# Replacements in an antibody Fv modelled against ribosomal protein uS10

The target was uS10, a protein of the small ribosomal subunit. The site lay toward its C-terminus, covering a helix, the following loop and neighboring strands.

Target sequence: MAGQKIRIRLKSYDHEVIDQSAKKIVETVTNAGATVVGPVPLPTEKNVFCVIRSPHKYKDSREHFEMRTHKRLIDIVDPTPKAVDSLMHIDLPADVNIEIKL

Starting Fv: VH: QVQLQQPGAELVKPGASVRLSCKASGYTFTSYVTYWVRQRPGQGLQSIGGIIPSIGIANFNERFKTKATLTVDKSSSIAYLQLNSLTSEDSAVYYCTRKKKGGGPTALDYWGQGTLVTVSA VL: DIQMTQTTSSLSASLGDRVTISCRASQDISNKLNWYQQKPDGTVKLLIYYASKLHSGVSSRFSGSGSGTDYSLTIKNLEQEDIATYFCQQSYDPPLTFGGGTKLEIK

The predicted pose of the binder on its target:
């Protein structure tokens, strides 16, 4: 179906892992004969947590922890059946979340 | 608690079509590929195909390409397998199962109980 | 398509035994090999993924090993509940394919 686009959004706390995963997706889909746009980095999401380190120490024993969620966007233009099959079977590291949308 | 609920049995006549349902619960339906697997009596397991629920796009094992159609209802978290032009050769148990999209190993980690389809004259 | 072969279709053993079920792939599948248990009532469960990793909630009596083209499932201290058919399945290259199964019976 001409003009159809599949949008893939990757998320991970590890920027090296997400870049490797994005590369794997692009290579896999390109080898399956589809056209790829991206990967495009999206704004990194930050979550800050405040944890009391030692409750039996004095009250100013607080620490702040930061978690960064890295994001990548990949578009597949005019996806082939082989490209879809590759997406169904792609093996990504456990700390990479993938969303597939139209 | 992850569940894939399937009806237990369907009795159908040769030449007819049947649509088998698989209701997912206990997980985010659109985060997994839904797969269908067939087992004829006394036989091993055969992959039919899978569907990506978030986009409604399916792919099939070559031998089922004209026999089967896969669809989903995302709002109800139900996957459907439609089998066309049934013959006695299609009598089997049909399982739905799921496979995670990324973030882990590509294994079929939870299975429905299977639907026994019996095609008889 | 990658062919998965389980040469032993049926196996008899005694309670408490250790049994090993073999699976061979028609090509190197890089440890992308899963094991499933199908109970007599038709219930199917994942046991082992990635050749050797135990799925959540599965007894440690089950273990997987192998690499390349040759893989095996080992069941220690065989119990009555282990009566089932065991299937290997590759996830290296589509379509997903299964071995023919090994039916385990208790003497």
């Amino acid at each position: 179906m001409a003009g159809q686009k599949i949008r893939i959004r990757l998320k991970s706390y590890d920027h090296e892992v997400i870049d490797q995963s994005a590369k794997k997706i692009v290579e896999t889909v390109t080898n399956a004969g589809a056209t790829v746009v991206g990967p495009v980095p999206l704004p990194t999401e930050k979550n800050v947590f405040c944890v009391i380190r030692s409750p039996h120490k004095y009250k100013d024993s607080r620490e702040h922890f930061e978690m960064r969620t890295h994001k990548r966007l990949i578009d597949i233009v005019d996806p082939t059946p082989k490209a879809v099959d590759s997406l169904m079977h792609i093996d990504l590291p456990a700390d990479v979340n993938i969303e597939i949308k139209l | 608690q992850v569940q894939l609920q399937q009806p237990g049995a369907e009795l159908v006549k040769p030449g007819a079509s049947v649509r088998l349902s698989c209701k997912a619960s206990g997980y985010t339906f659109t985060s997994y590929v839904t797969y269908w697997v067939r087992q004829r009596p006394g036989q091993g397991l055969q992959s039919i195909g899978g569907i990506i629920p978030s986009i409604g796009i399916a792919n099939f094992n070559e031998r089922f390409k004209t026999k089967a159609t896969l669809t989903v209802d995302k709002s109800s978290s139900i996957a459907y397998l439609q089998l066309n032009s049934l013959t006695s050769e299609d009598s089997a148990v049909y399982y739905c199962t799921r496979k995670k999209k990324g973030g882990g190993p590509t294994a079929l980690d939870y299975w429905g109980q299977g639907t026994l389809v019996t095609v008889s004259a | 398509d990658i062919q998965m072969t389980q040469t032993t279709s049926s196996l008899s053993a005694s309670l408490g035994d250790r049994v090993t079920i073999s699976c061979r792939a028609s090509q190197d599948i890089s440890n992308k090999l899963n094991w499933y248990q199908q109970k007599p009532d038709g219930t199917v469960k994942l046991l082992i993924y990635y050749a050797s990793k135990l799925h959540s909630g599965v007894s440690s009596r089950f273990s997987g090993s192998g690499s390349g083209t040759d893989y095996s499932l080992t069941i220690k201290n065989l119990e009555q509940e282990d009566i089932a058919t065991y299937f290997c399945q590759q996830s290296y290259d589509p379509p997903l394919t299964f071995g023919g199964g090994t039916k385990l019976e208790i003497k």

All structures and binding effects were evaluated in silico, and none was measured. Numbering is sequential along each chain rather than following an antibody scheme.

Initially, VH CDR-H1 and VL CDR-L3 met the target helix around Met88 and His89. VH CDR-H2 spanned from that helix to target Ile100, while CDR-H3 followed the target loop from Asp91 to Val96. Each variant was built from and compared with the current lead, initially the starting Fv, and its replacements were carried forward only if it became the lead.

## Variant 1

VH p.Ile52Arg/p.Ser54Thr was predicted to bind far worse. VH Ile52 had rested against target Met88, and VH Ser54 had hydrogen-bonded to the backbone of target Ile100. The variant had no reliable pose. Arginine may suit the nonpolar methionine poorly, but the replacements' effects could not be separated.

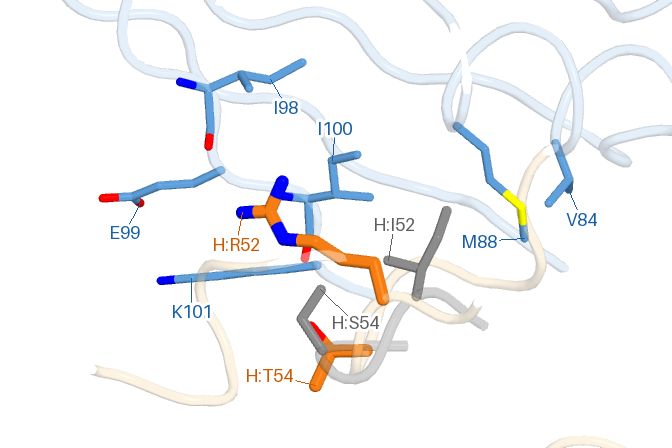
VH p.Ile52Arg/p.Ser54Thr overlaid on the lead's pose near target Met88 and Ile100, with old side chains gray, new ones orange and target residues blue. Throughout, dashed lines are the polar contacts of just the one model drawn; the text counts only contacts that most of the models share.

## Variant 2

With VH p.Ile55Leu/p.Lys101Thr, the modelled interface deteriorated. Like isoleucine, VH Leu55 contacted target Ile6, Ile100, Lys101 and Leu102. VH Lys101 had lain against target Ile100, whereas the shorter threonine only grazed target Leu87, Ile98 and Ile100. Although VH Tyr35 gained packing with target His89, either replacement may have loosened the hydrophobic fit.

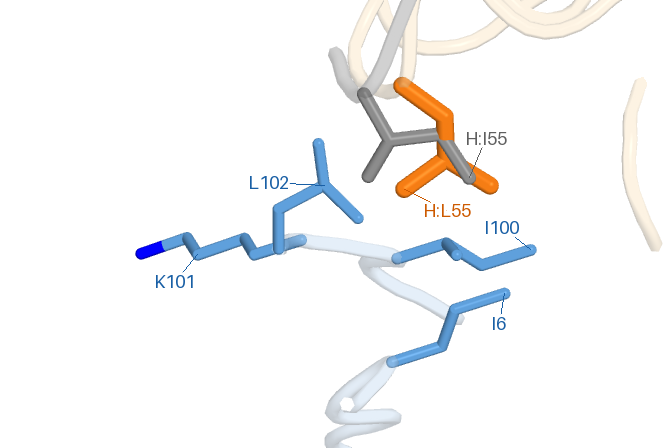
VH p.Ile55Leu beside target Ile6, Ile100, Lys101 and Leu102.

## Variant 3

VH p.Ser54Trp/p.Gly103Glu was computed to be highly unfavorable. In the lead, VH Ser54 bonded to the target Ile100 backbone, and VH Gly103 made backbone-to-backbone hydrogen bonds with target Pro93 and Val96. No dependable pose emerged, perhaps because such close approaches leave little room for larger residues.

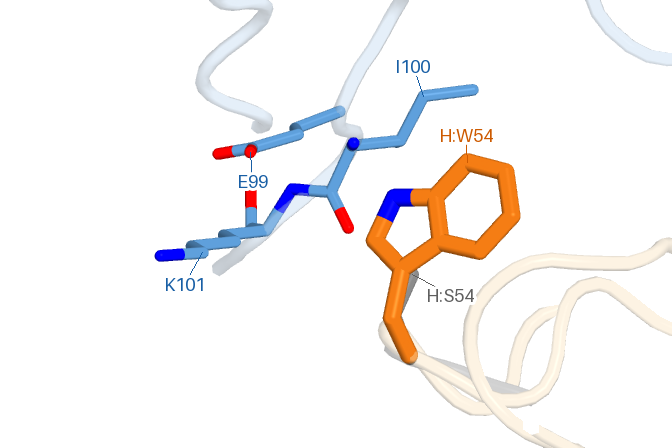
VH p.Ser54Trp overlaid on the lead's pose near target Glu99, Ile100 and Lys101.

## Variant 4

VH p.Gly102Asp was expected to reduce affinity sharply. The glycine had only brushed target Ile90, Leu92, Val96 and Ile98, and the variant could not be placed with confidence. In this lead's arrangement, a carboxylate may have been awkward among those nonpolar residues.

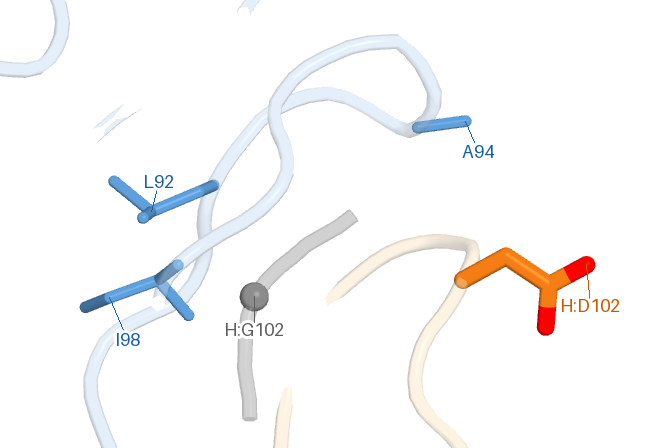
VH p.Gly102Asp overlaid on the lead's pose near target Leu92, Ala94 and Ile98.

## Variant 5

The modelled interaction got much weaker with VH p.Ser54Trp/p.Gly102Met, and the pose became uncertain. Tryptophan removed the small hydroxyl-bearing side chain that had bonded to the target Ile100 backbone. Methionine added bulk where glycine had skimmed target Leu92 and Ile98. Either could have been responsible.

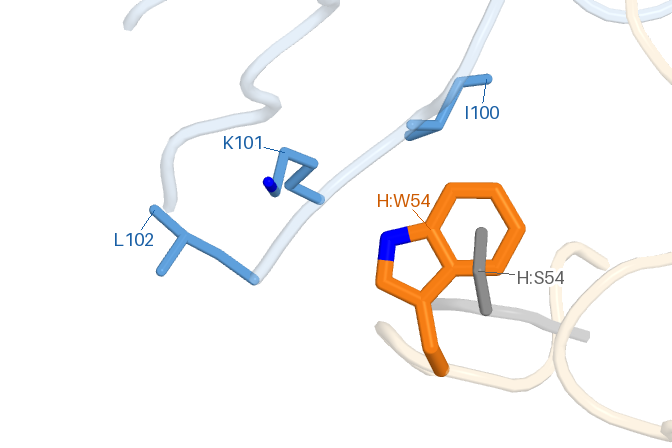
VH p.Ser54Trp beside target Ile100, Lys101 and Leu102.

## Variant 6

VH p.Lys99Val was predicted to bind much worse. The lysine had leaned on target His89 and hydrogen-bonded to the backbone of target Met88. Valine has neither that reach nor a side-chain donor, which plausibly explains why no convincing pose remained.

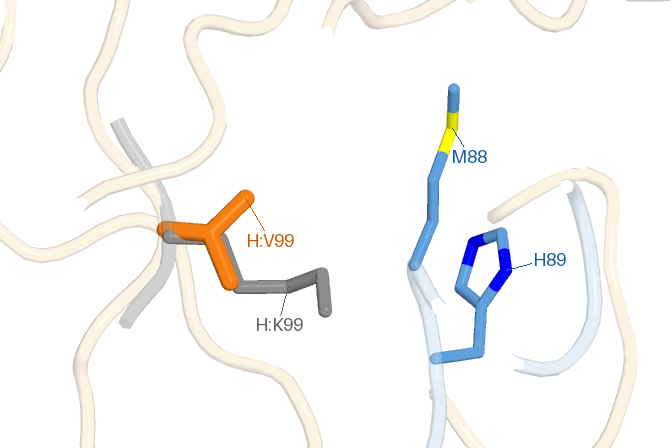
VH p.Lys99Val overlaid on the lead's pose near target Met88 and His89.

## Variant 7

With VH p.Gly103Ile, the modelled interface deteriorated severely, leaving no trustworthy pose. Isoleucine's branched side chain restricts the backbone and may have prevented the shape in which glycine bonded to target Pro93 and Val96.

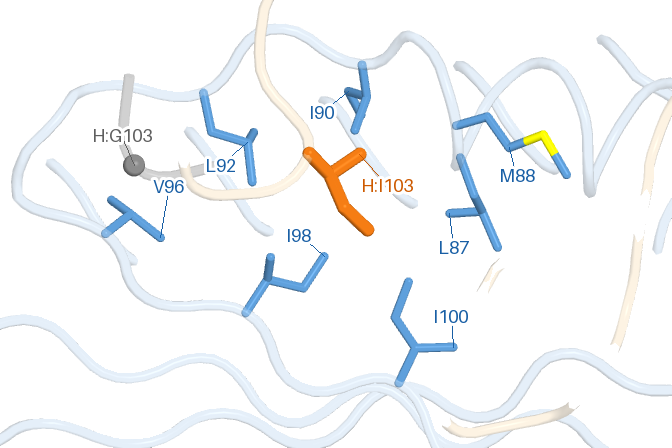
VH p.Gly103Ile overlaid on the lead's pose near target Leu92, Val96 and Ile98.

## Variant 8

VH p.Gly104Tyr was computed to be unfavorable. The glycine's backbone had hydrogen-bonded to that of target Leu92, whereas the variant's placement was unresolved. An aromatic ring may have been hard to accommodate where the main chains met.

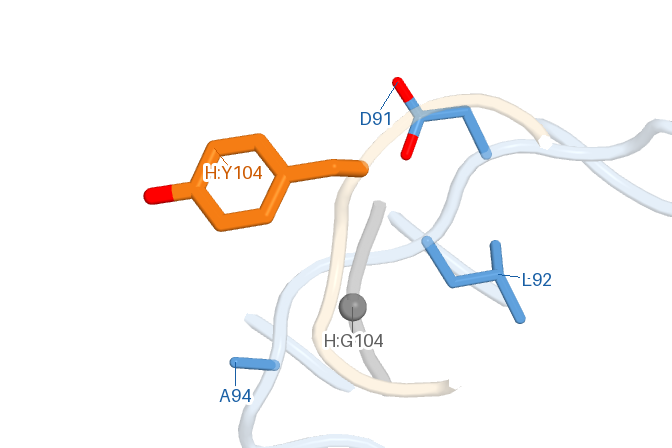
VH p.Gly104Tyr overlaid on the lead's pose near target Asp91, Leu92 and Ala94.

## Variant 9

VH p.Ile55Asp/p.Thr106Tyr was expected to reduce affinity greatly. VH Ile55 had nestled among target Ile6, Ile100, Lys101 and Leu102, and VH Thr106 had contacted target Asp91. No reliable pose was found. Burying a charge in the largely hydrophobic patch was a possible cause, as was crowding by tyrosine.

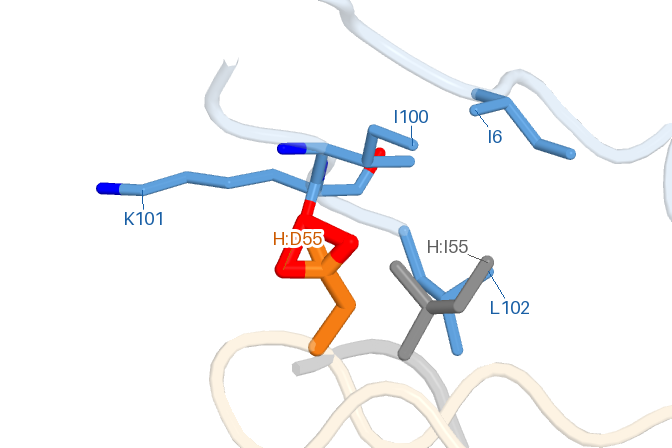
VH p.Ile55Asp beside target Ile6, Ile100, Lys101 and Leu102.

## Variant 10

VH p.Ile52Asp made the modelled interaction far weaker, with no well-defined pose. This lone change replaced a nonpolar partner of target Met88 with a carboxylate, suggesting that the methionine needed hydrophobic cover.

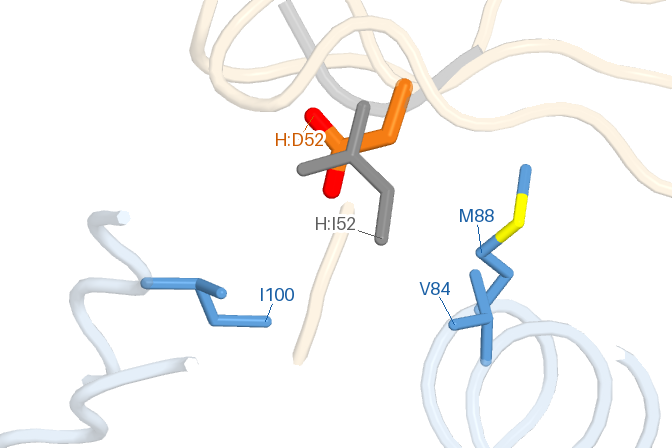
VH p.Ile52Asp beside target Val84, Met88 and Ile100.

## Variant 11

VH p.Gly103Ser was predicted to bind worse. The backbone bonds to target Pro93 and Val96 gave way to glancing contact with target Asp91, Leu92 and Ala94. VH Asn59 also lost its bond to target Pro81, while VH Lys101 and Thr106 lost packing with target Ile100 and Asp91, respectively. Even a small side chain apparently shifted the loop.

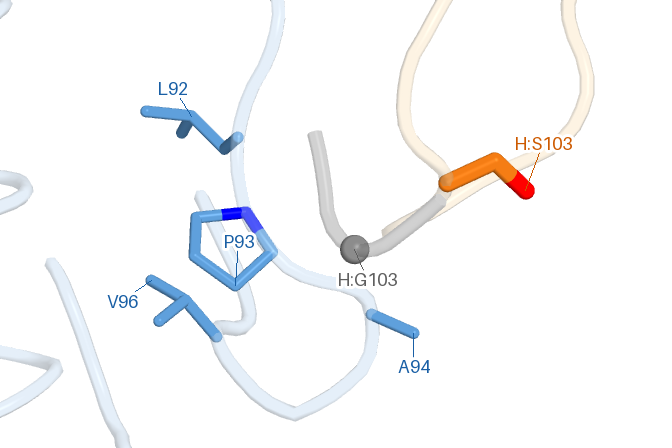
VH p.Gly103Ser beside target Leu92, Pro93, Ala94 and Val96.

## Variant 12

On its own, VH p.Ile55Leu was computed to be strongly unfavorable. No credible pose preserved the contacts with target Ile6, Ile100, Lys101 and Leu102, so isoleucine's shape may have mattered beyond its hydrophobicity. The contacts did not explain why leucine did less harm alongside VH Thr101 in variant 2.

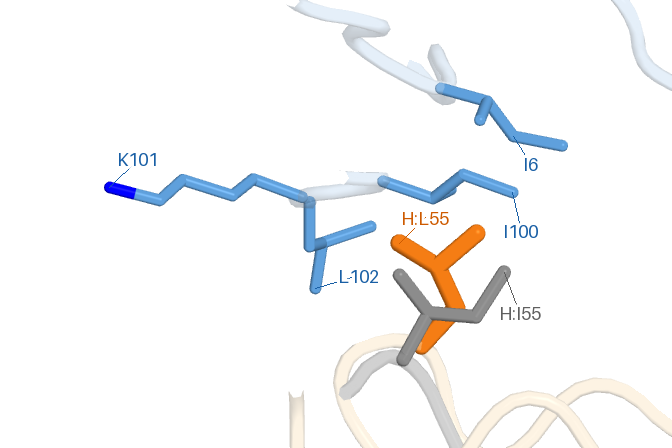
VH p.Ile55Leu beside target Ile6, Ile100, Lys101 and Leu102.

## Variant 13

The modelled interface deteriorated greatly with VH p.Ile52Thr/VL p.Leu96Ile. The original residues had contacted target Met88 and His89, respectively, and the variant lacked a dependable pose. Threonine offers methionine less nonpolar surface, although the altered branching at VL position 96 may also have contributed.

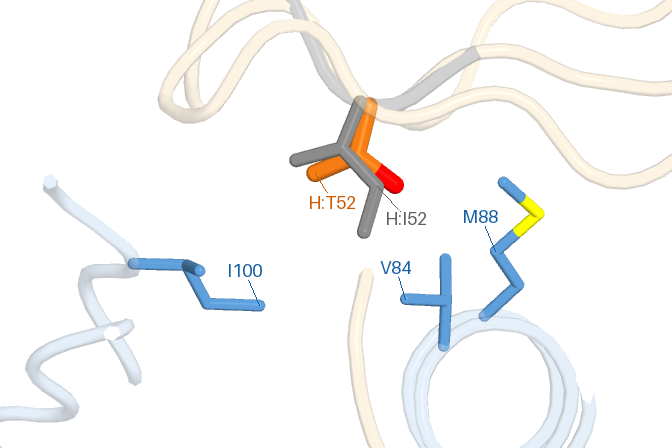
VH p.Ile52Thr overlaid on the lead's pose near target Val84, Met88 and Ile100.

## Variant 14

VH p.Tyr35Phe was expected to enhance affinity, and it became the current lead. The tyrosine had hydrogen-bonded to target His89, whereas phenylalanine packed against it. Removing the hydroxyl may have let the ring settle more comfortably beside the histidine, outweighing the lost bond.

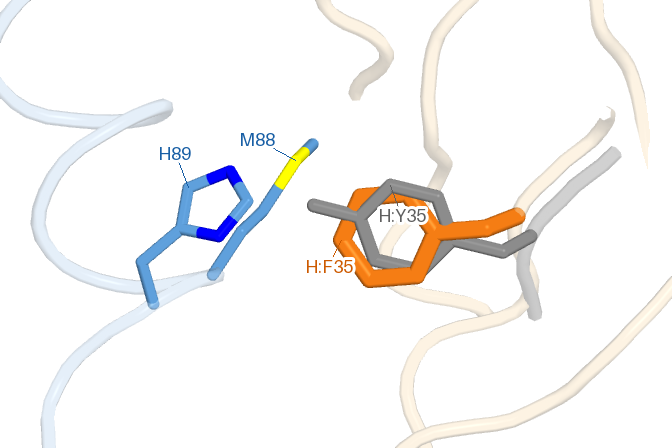
VH p.Tyr35Phe beside target Met88 and His89.

## Variant 15

VH p.Gly102Asp, now alongside VH Phe35, improved the modelled interface and was carried forward. Glycine had grazed target Leu92 and Ile98, while aspartate merely brushed target Ala94. Elsewhere, VH Lys99 gained a hydrogen bond to the target Ile90 backbone, and VH Thr106 gained one to target His89. VH Pro105 took over from VH Thr106 against target Asp91, and VH Lys101 lost its packing with target Ile100.

The benefit therefore seemed to come from a rearranged CDR-H3. Only VH Phe35 distinguished this sequence from variant 4, showing how strongly the prediction depended on background.

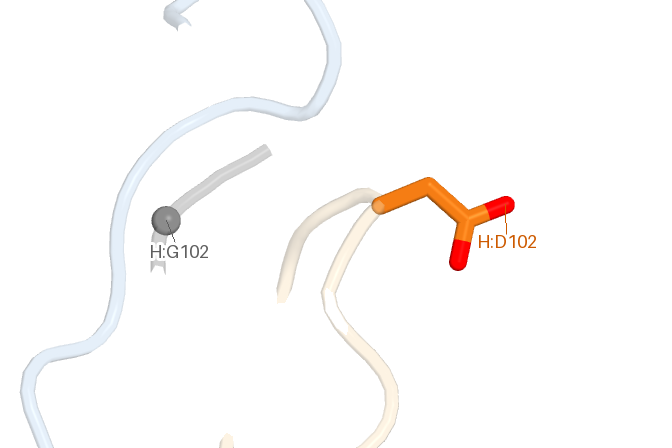
VH p.Gly102Asp with the previous binder overlaid on the new pose, and no target residue near enough to be drawn.

## Variant 16

VH p.Gly103Ser/VL p.Leu96Pro was predicted to bind far worse. Light contacts from VH Gly103 to target Leu92, Pro93 and Ala94 became a marginal one to target Asp91. VL Pro96 scarcely reached target His89, which leucine had covered, and VH Pro105 lost its packing with target Asp91. Both loops may have fitted less closely.

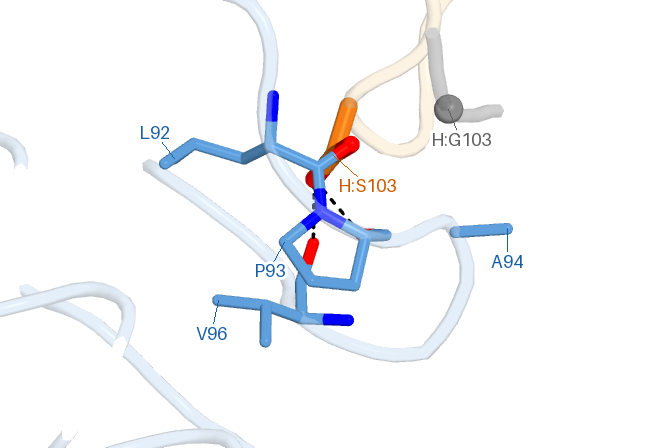
VH p.Gly103Ser beside target Leu92, Pro93, Ala94 and Val96.

## Variant 17

With VH p.Ser31Lys/p.Lys101Leu, the modelled interaction got stronger, giving a new lead. VH position 31 made no persistent target contact before or after. VH Lys101 had only skimmed target Asn97 and Ile98, whereas leucine settled against target Ile100, a natural hydrophobic pairing.

VH Asp102 gained a hydrogen bond to target Asn97, while VH Ile57 and Lys99 gained packing with target Ile6 and His89, respectively. The VH Pro105 contact with target Asp91 and the VH Thr106 bond to target His89 disappeared. Leucine offered the more visible explanation, but neither replacement was tested alone.

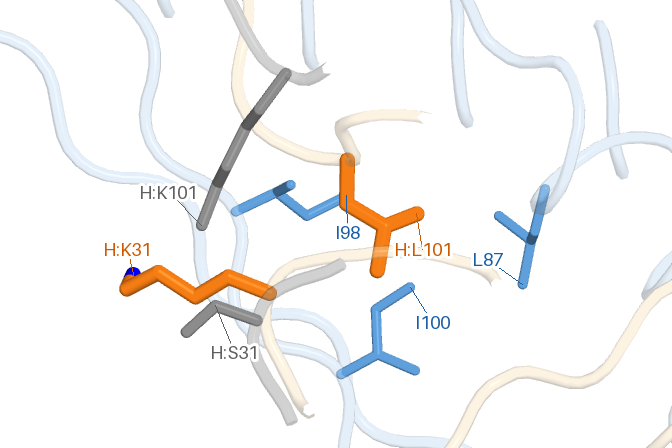
VH p.Ser31Lys/p.Lys101Leu near target Leu87, Ile98 and Ile100, with the previous binder overlaid on the new pose.

## Variant 18

VH p.Asn59Lys/p.Gly103Arg was computed to be very unfavorable. VH Lys59 stayed against target Asp85 and Met88, but traded asparagine's hydrogen bonds to target Asp85 and the Pro81 backbone for an Asp85 salt bridge and Pro81 packing. VH Arg103 lay against target Ala94, losing glycine's backbone bond to target Val96. The new contacts apparently did not compensate.

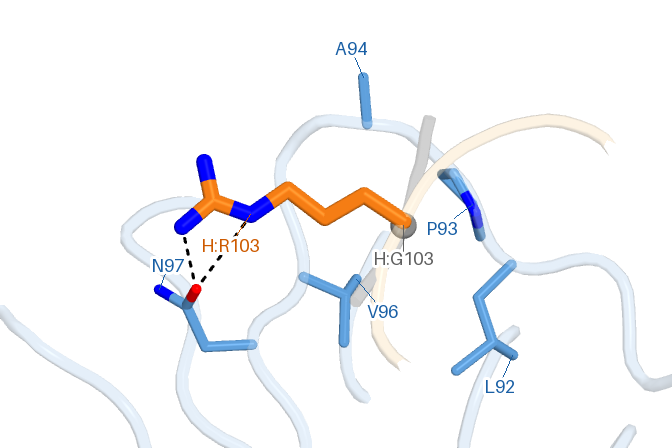
VH p.Gly103Arg beside target Leu92, Pro93, Ala94, Val96 and Asn97.

## The resulting design

Variant 17, carrying VH p.Ser31Lys/p.Tyr35Phe/p.Lys101Leu/p.Gly102Asp, was the best overall. It was predicted to bind far better than the starting Fv, with a confidently modelled interface.

Final Fv: VH: QVQLQQPGAELVKPGASVRLSCKASGYTFTKYVTFWVRQRPGQGLQSIGGIIPSIGIANFNERFKTKATLTVDKSSSIAYLQLNSLTSEDSAVYYCTRKKLDGGPTALDYWGQGTLVTVSA VL: DIQMTQTTSSLSASLGDRVTISCRASQDISNKLNWYQQKPDGTVKLLIYYASKLHSGVSSRFSGSGSGTDYSLTIKNLEQEDIATYFCQQSYDPPLTFGGGTKLEIK

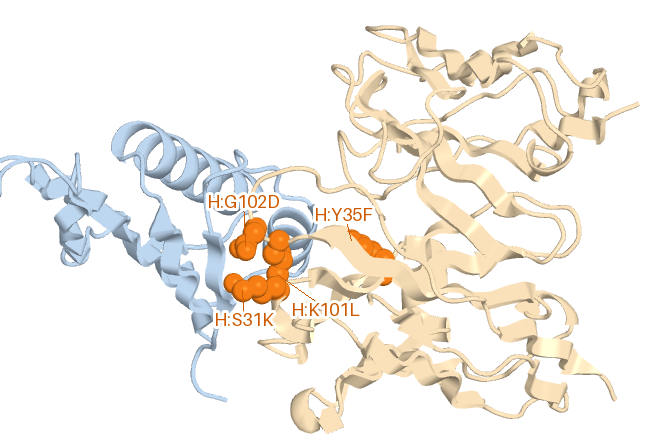
The final complex, with the target pale blue, the binder pale orange and side chains differing from the start as orange spheres.

## What the predictions favored

The predictions favored nonpolar cover for the target helix: VH Val33 and Ile52 on target Met88, and VH Phe35 with VL Pro94 and Leu96 on target His89. The patch around target Ile6 and Ile100 suited hydrophobic partners, namely VH Ile55, Ile57 and Leu101.

Polar contacts often addressed the target backbone, through a small hydroxyl at VH Ser54 for target Ile100, an amide at VH Asn59 for target Pro81, and a long donor at VH Lys99 for target Met88 and Ile90. VH Gly103 and Gly104 bonded main chain to main chain with target Val96 and Leu92. VH Asp102 engaged target Asn97 and Ile98, but was favored only once VH Phe35 was present. Target Asp91 paired with VL Lys32 and Tyr50, although that lysine also lay near the like-charged target Lys24.

The predictions argued against side chains at VH positions 103 and 104, polar or charged residues at VH 52, shortening VH Lys99, and even leucine at VH 55. With less certainty, since they were changed only in pairs, VH Ser54, VH Asn59 and VL Leu96 also appeared best preserved.